A binder for this site on the DUF4783 domain-containing protein had to cover a chemically mixed surface. Its strands and adjoining loops placed aliphatic and aromatic side chains, which tend to favor burial, among serines, acids and bases, which need polar partners once water is displaced.

Target sequence: MRTNKWIAVVVLAFIYGGAMAQTEIFAPIKDAIKANNAKEAIKHFNQSVDINIEGDVNNYSKAQAEFVLADFFKKHPASDFSIIHAGASENALMFYAICKYTSGGSSYSVLMRVKESAKKYYVHEISFIKE

Starting minibinder, 93 residues: DNNISFYYLGGDPKRRGRIIERILREAVRESGLPDVIAHINMERPSVIIVDMSPNARGDVRVRFPSDYGDDDLDEDELREDFREALRKLKAAQ

Folding the sequences together gives this model.
């Protein structure tokens, strides 16, 4: 017995819902970073977060992360910030986004890793690597 | 095969993209990493390699030549670059 209509609906729902949900997870932090608003951005951060600036990786508290981000934004003001790709691990325990951060004539590839806790999503890692 | 997925960030994958995928797939299998995602940019030629294990950290980036018309990829050099990048990725855990 063939249920092609039912199977097609299920497949489309998973693909469509998954992609939109993953993009929407990152939209608020994308907007905060694009605005160079460190105080707003850290609202989406885990209490402990890894920040990688050009290969210099450190673990910060949320409060420390605000200063680190503010310093980066001051040195490299955003002219644009956009999500290039967002996805999830196969086991759906971790979500990630690859983004492009543009500052004057320079651009940075940005990776964010997000995990869910109590039905909310928190950034555990963010990297800024000059292209 | 089941331990790496490929996504293109820009540009047409072409034959060069398939070579990059093959070499990186081999290197990932050798590394023992169980769940990896690779993002290939053919326009700003580089590969971003991400370990998707639940407690994984960091990413590694490997650049490759942009010029398709004059030079082929040096597959042996690329293979060693991927091996080194994956060693760094594992060490970051």

All structures were computed, and each mutation's effect was inferred from the predicted interface rather than measured. Each candidate was built on the baseline, the best design up to that point, and compared with it. Residues are the binder's unless assigned to the target.

The Arg44Lys, Ile48Phe and Arg61Lys candidate was predicted to bind worse than the starting design. Lys44 lay against target Glu131 without arginine's salt bridge to it or hydrogen bond to target Ser107. Lys61 bonded to the target's Lys130 backbone instead of its Ser109, and Phe48 reached beyond target Ile98 to Ser109 and Leu111. The contacts did not single out a cause.

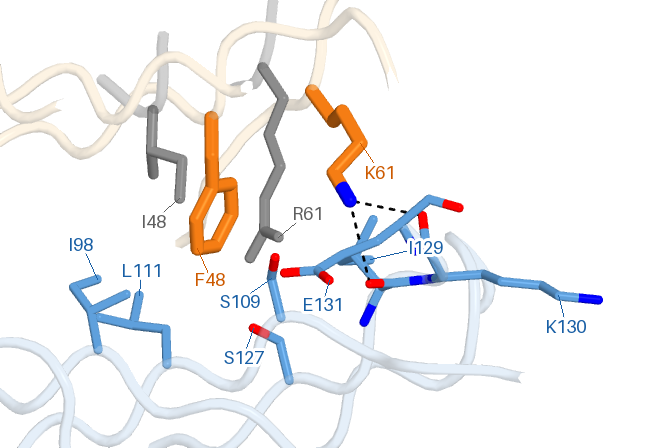
Arg61Lys and Ile48Phe, with old side chains gray, new ones orange, and target residues, including Ile98, Ser109 and Lys130, blue. Here and below, any dashes link polar atoms that lie close in one sampled model; the description keeps to bonds found in a majority of the models.

Arg44His alone was modelled as strongly affinity-reducing. Arg44 had tied its loop to target Ser107 and Glu131, but the mutant could not be placed reliably, leaving histidine's contacts unknown.

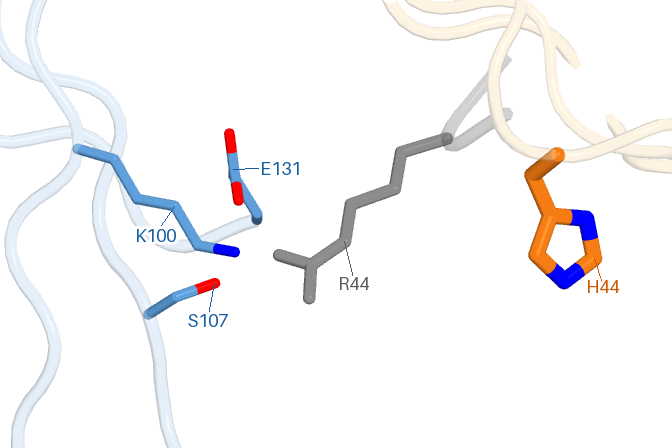
Arg44His laid onto the baseline pose, near target Lys100, Ser107 and Glu131.

Compared with the baseline, the binder carrying Asn3Ile showed essentially no change in predicted affinity and was not kept. Neither side chain at this first-strand position engaged the target consistently.

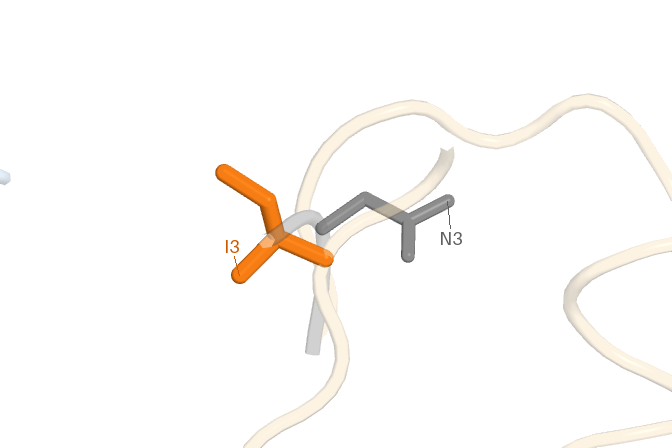
Asn3Ile, with no target residue close enough to draw.

His39Gln was expected to make the binder inferior to the baseline. From the second strand, histidine had nestled against target His85, Tyr96 and Ile98 and hydrogen-bonded to the tyrosine. Glutamine retained only the Ile98 contact, suggesting that a flexible amide could not replace a flat, polar ring.

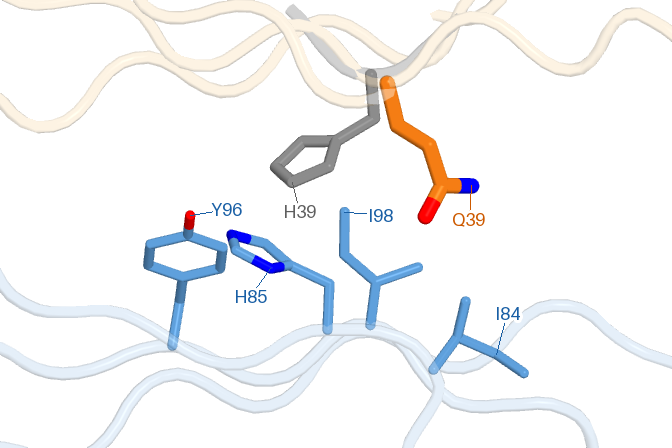
His39Gln beside target His85, Tyr96 and Ile98.

With Val50Ser, Met52Thr and Gly58Ser, predicted binding moved sharply downward. Val50 had skimmed target Leu111, Met52 had rested on target Ser89, Met94 and Tyr96, and the Gly58 backbone had bonded to target Arg113 and Glu125. No dependable pose emerged, so lost hydrophobic surface and a restricted loop remained only possible explanations.

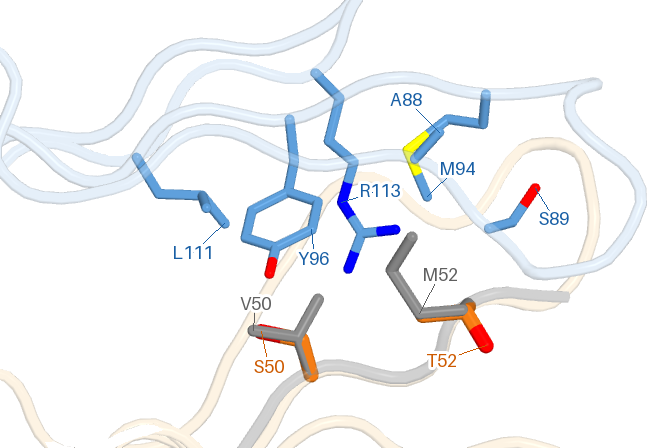
Met52Thr and Val50Ser laid onto the baseline pose, near target Met94, Tyr96 and Leu111.

Asp51Pro outperformed the baseline in predicted binding and was carried forward. This third-strand position kept its backbone hydrogen bond to target Arg113, while Asp35 no longer sat near the like-charged target Glu90. Proline may have helped by holding the backbone in a shape suited to that bond.

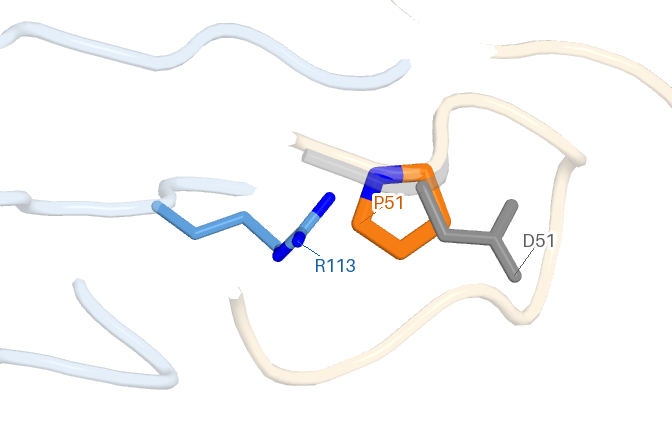
Asp51Pro beside target Arg113.

The Tyr7Val, Arg44Phe and Ile48Leu candidate was predicted to bind worse. Val7 and Leu48 still met target His85 and Ile98, respectively, but Phe44 found no lasting partner to replace arginine's polar bonds. Arg61 also lost touch with target Ser127 and Ile129. Either loss could have contributed.

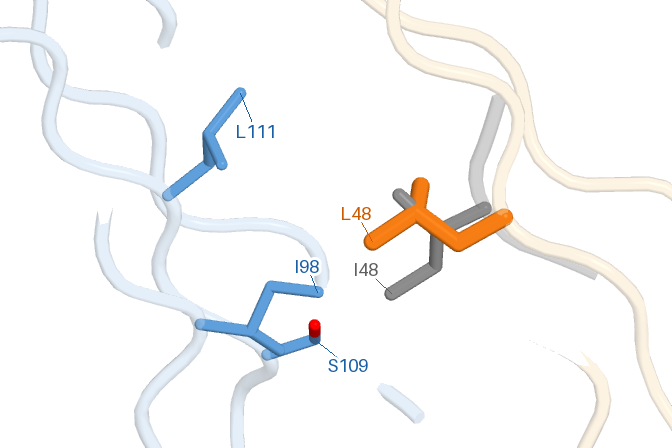
Ile48Leu near target Ile98, Ser109 and Leu111.

Leu9Pro, Ile48Leu and Arg57Glu together were modelled as strongly affinity-reducing. The charge reversal turned a salt bridge with target Asp50 into a presumably repulsive meeting of acids. Packing also thinned between position 9 and target Ile84 and His85, and between position 48 and target Ile98, while His39 lost target Tyr96. Charge alone therefore could not be blamed.

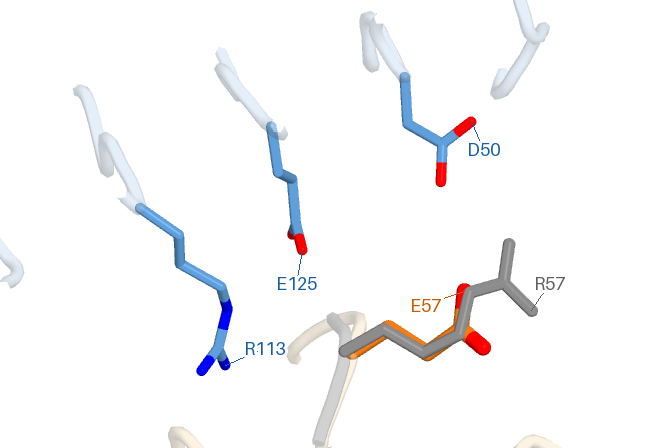
Arg57Glu with target Asp50, Arg113 and Glu125.

Relative to the baseline, the binder carrying Tyr7Ser, His39Val and Asp59Tyr showed a large loss of predicted affinity. The small Ser7 hardly reached target His85, and Val39 kept histidine's packing partners but could not hydrogen-bond to target Tyr96. Tyr59 stayed on target Leu111, while Arg61 lost target Ser109, Ser127 and Ile129. The remaining packing apparently could not compensate.

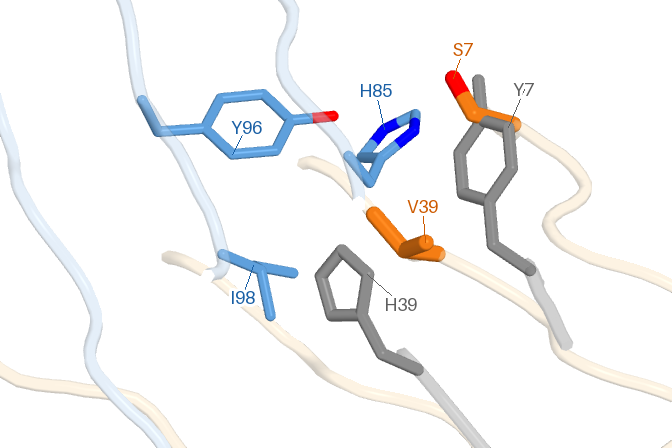
His39Val and Tyr7Ser beside target His85, Tyr96 and Ile98.

Tyr7Phe, Leu9Phe and Arg57Ser were expected to leave the binder far inferior to the baseline. Phe7 preserved the contact with target His85, but the bulkier Phe9 lost leucine's hold on target Ile84 and His85. Ser57 could not form the salt bridge to target Asp50, and His39 again parted from target Tyr96.

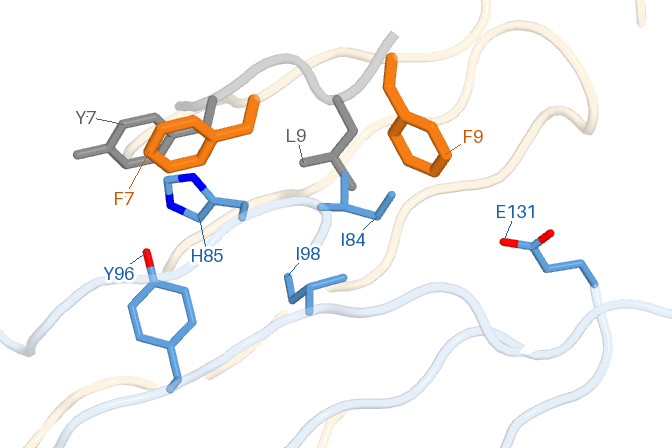
Leu9Phe and Tyr7Phe with target Ile84, His85 and Tyr96.

For Met52Leu, the predicted direction of binding was downward. Methionine had stretched from its loop across target Ala88, Ser89, Met94 and Tyr96, whereas leucine reached only the tyrosine. Both are hydrophobic, so methionine's longer, unbranched shape probably made the difference.

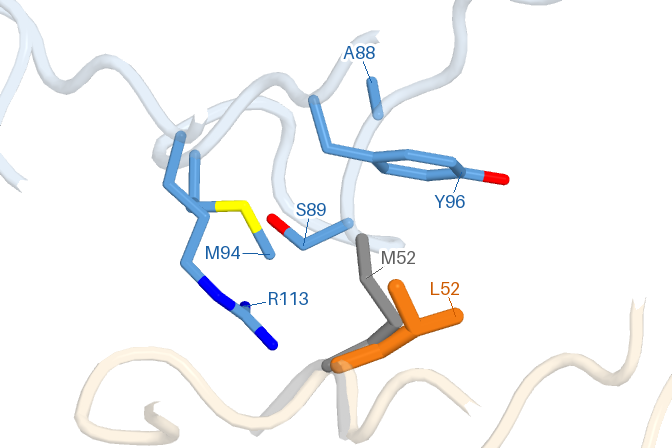
Met52Leu near target Ala88, Ser89, Met94 and Tyr96.

The set Asn3Ile, Arg44His and Arg61Gln surpassed the baseline in predicted binding and replaced it. His44 leaned on target Glu131 without arginine's polar bonds, but also without its positive charge near target Lys100. Gln61, on the fourth strand, stayed against target Ile129 and exchanged hydrogen bonds to target Ser109 and Ser127 for one to the Lys130 backbone. Ile3 made no stable contact, and Ile48 shifted from target Ile98 to Ile129.

Context seemed to matter, since in the starting design Arg44His alone had been very unfavorable and Asn3Ile neutral. The first candidate's lysines had also made much the same contacts as His44 and Gln61, so those contacts did not fully explain the gain.

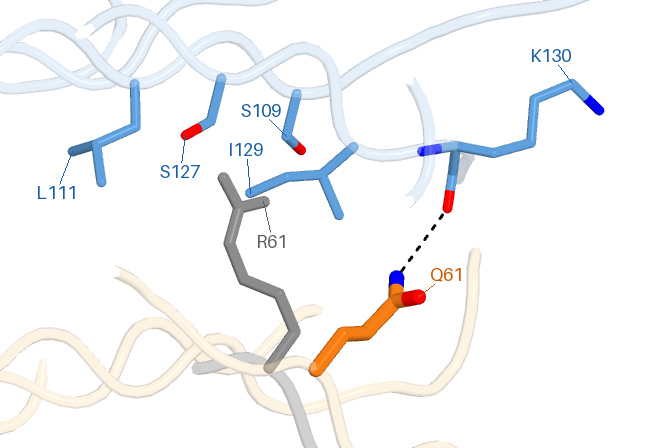
Arg61Gln with target Ser109, Ser127, Ile129 and Lys130.

The Ser5Glu, Ile37Val and Asp59Glu candidate was predicted to bind better and became the baseline. Glu59 kept aspartate's contacts with target Leu111 and Ser127, adding a hydrogen bond to target Asn52 and packing against target Ile129, though it approached the like-charged target Glu125. Position 5 stayed disengaged, and Val37 largely withdrew from target Tyr96. Glutamate's extra reach at 59 was a plausible cause, but was never tested alone.

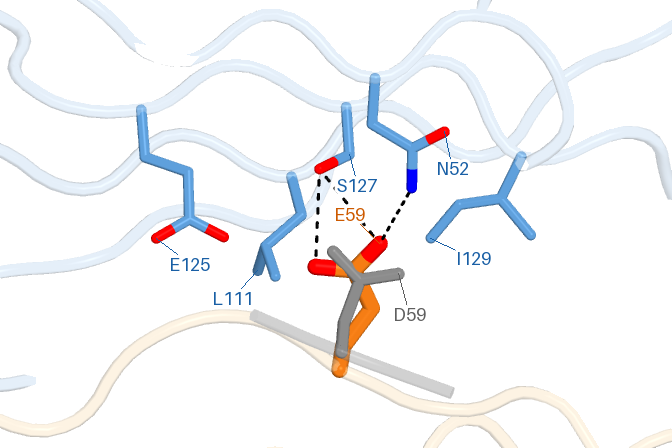
Asp59Glu among target Asn52, Leu111, Glu125, Ser127 and Ile129.

Asn41Gly, Ala56Lys and Arg63His were computed to reduce affinity greatly. Asn41 and Ala56 had only grazed target Glu131 and Arg113, respectively, while Arg63 had bonded to the target's Lys130 backbone. Glycine might have loosened the second strand, or lysine repelled target Arg113, but there was no trustworthy pose to check.

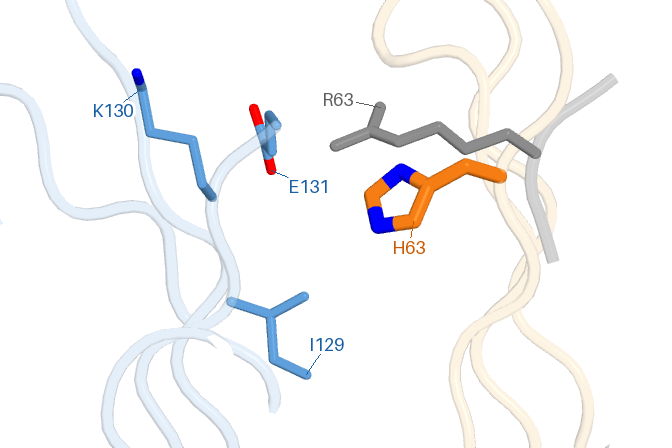
Arg63His near target Ile129, Lys130 and Glu131.

Against the baseline, the binder carrying Asn41Ser, Pro51Asp and Glu59Leu showed a steep loss of predicted affinity. Leu59 still covered target Leu111 and Ile129 but gave up the hydrogen bonds to target Asn52 and Ser127. Asp51 kept the backbone bond to target Arg113 without proline's rigidity, and Ser41 lost a marginal contact. The result fitted the earlier readings of positions 51 and 59 without separating them.

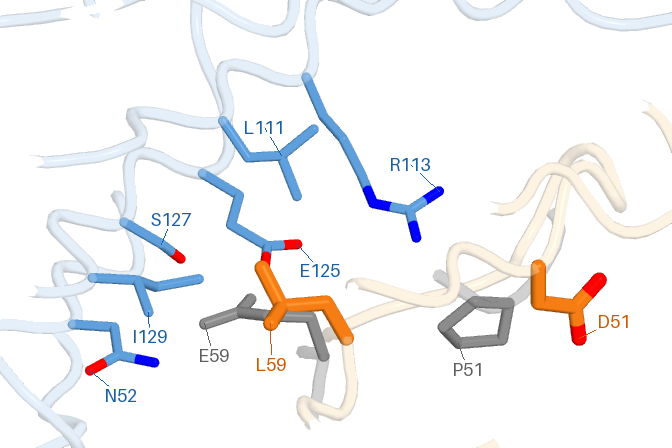
Glu59Leu and Pro51Asp with target Asn52, Leu111, Arg113 and Ser127.

Ile3Pro, Pro51Arg and Arg63Asn were expected to make a far weaker binder. The old residues had brushed target Glu90 and bonded to target Arg113 and Lys130, respectively, and the mutant's placement was uncertain. Proline may have disturbed the first strand, and Arg51 may have brought a like charge toward target Arg113.

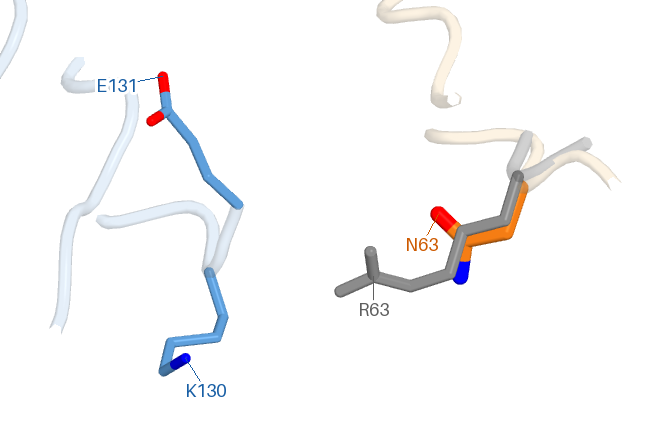
Arg63Asn laid onto the baseline pose, near target Lys130 and Glu131.

Asp35Glu roughly matched the baseline in predicted binding and was not adopted. Either acid left a negative charge on the second strand near target Glu90.

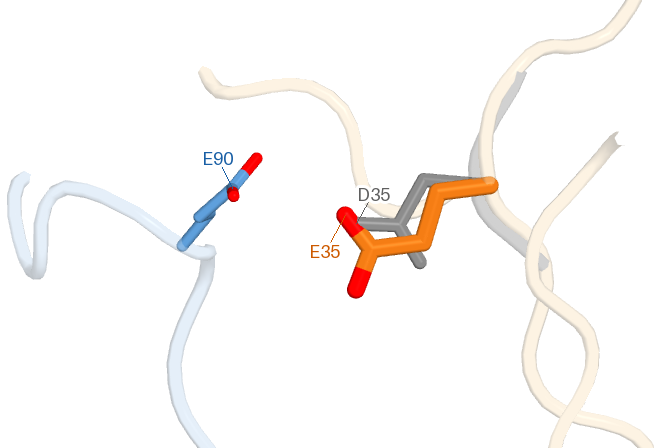
Asp35Glu beside target Glu90.

The best design overall carried Asn3Ile, Ser5Glu, Ile37Val, Arg44His, Asp51Pro, Asp59Glu and Arg61Gln. Its interface was modelled with confidence, and it was predicted to bind far better than the start.

Final sequence: DNIIEFYYLGGDPKRRGRIIERILREAVRESGLPDVVAHINMEHPSVIIVPMSPNARGEVQVRFPSDYGDDDLDEDELREDFREALRKLKAAQ

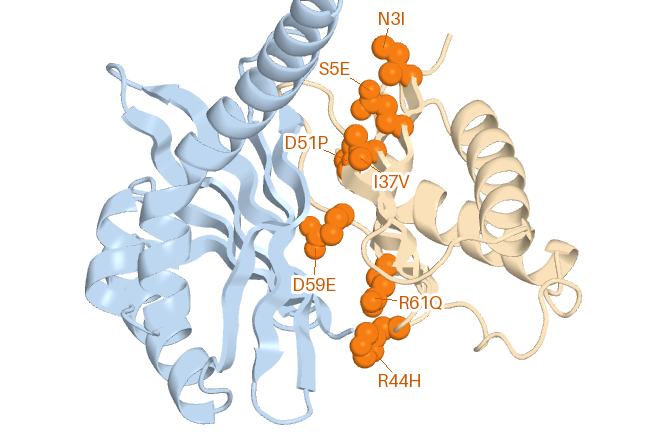
The final complex, with the target pale blue, the binder pale orange and side chains that differ from the start as orange spheres.

The predictions most clearly favored three residues tested singly: a hydrogen-bonding histidine ring at 39 against target His85, Tyr96 and Ile98, a proline at 51 beside target Arg113, and a long, flexible methionine at 52 across target Ala88, Met94 and Tyr96. On the weaker evidence of combined mutations, they favored a glutamate at 59 reaching target Asn52 and Ser127, and a positive Arg57 opposite target Asp50. They also supported keeping Tyr7 and Leu9 over target His85 and Ile84, aliphatic Ile48 and Val50 by target Ile129 and Leu111, Gly58 by target Arg113 and Glu125, and Arg63 by the target's Lys130 backbone. His44 and Gln61 were favored only in combination, alongside Ile3 and Pro51.

The predictions argued against shortening 52, removing the ring at 39, neutralizing or reversing the charge at 57, and putting hydrophobic side chains at 44 or 59. On this mixed surface, they tended to reward packing that came with polar partners.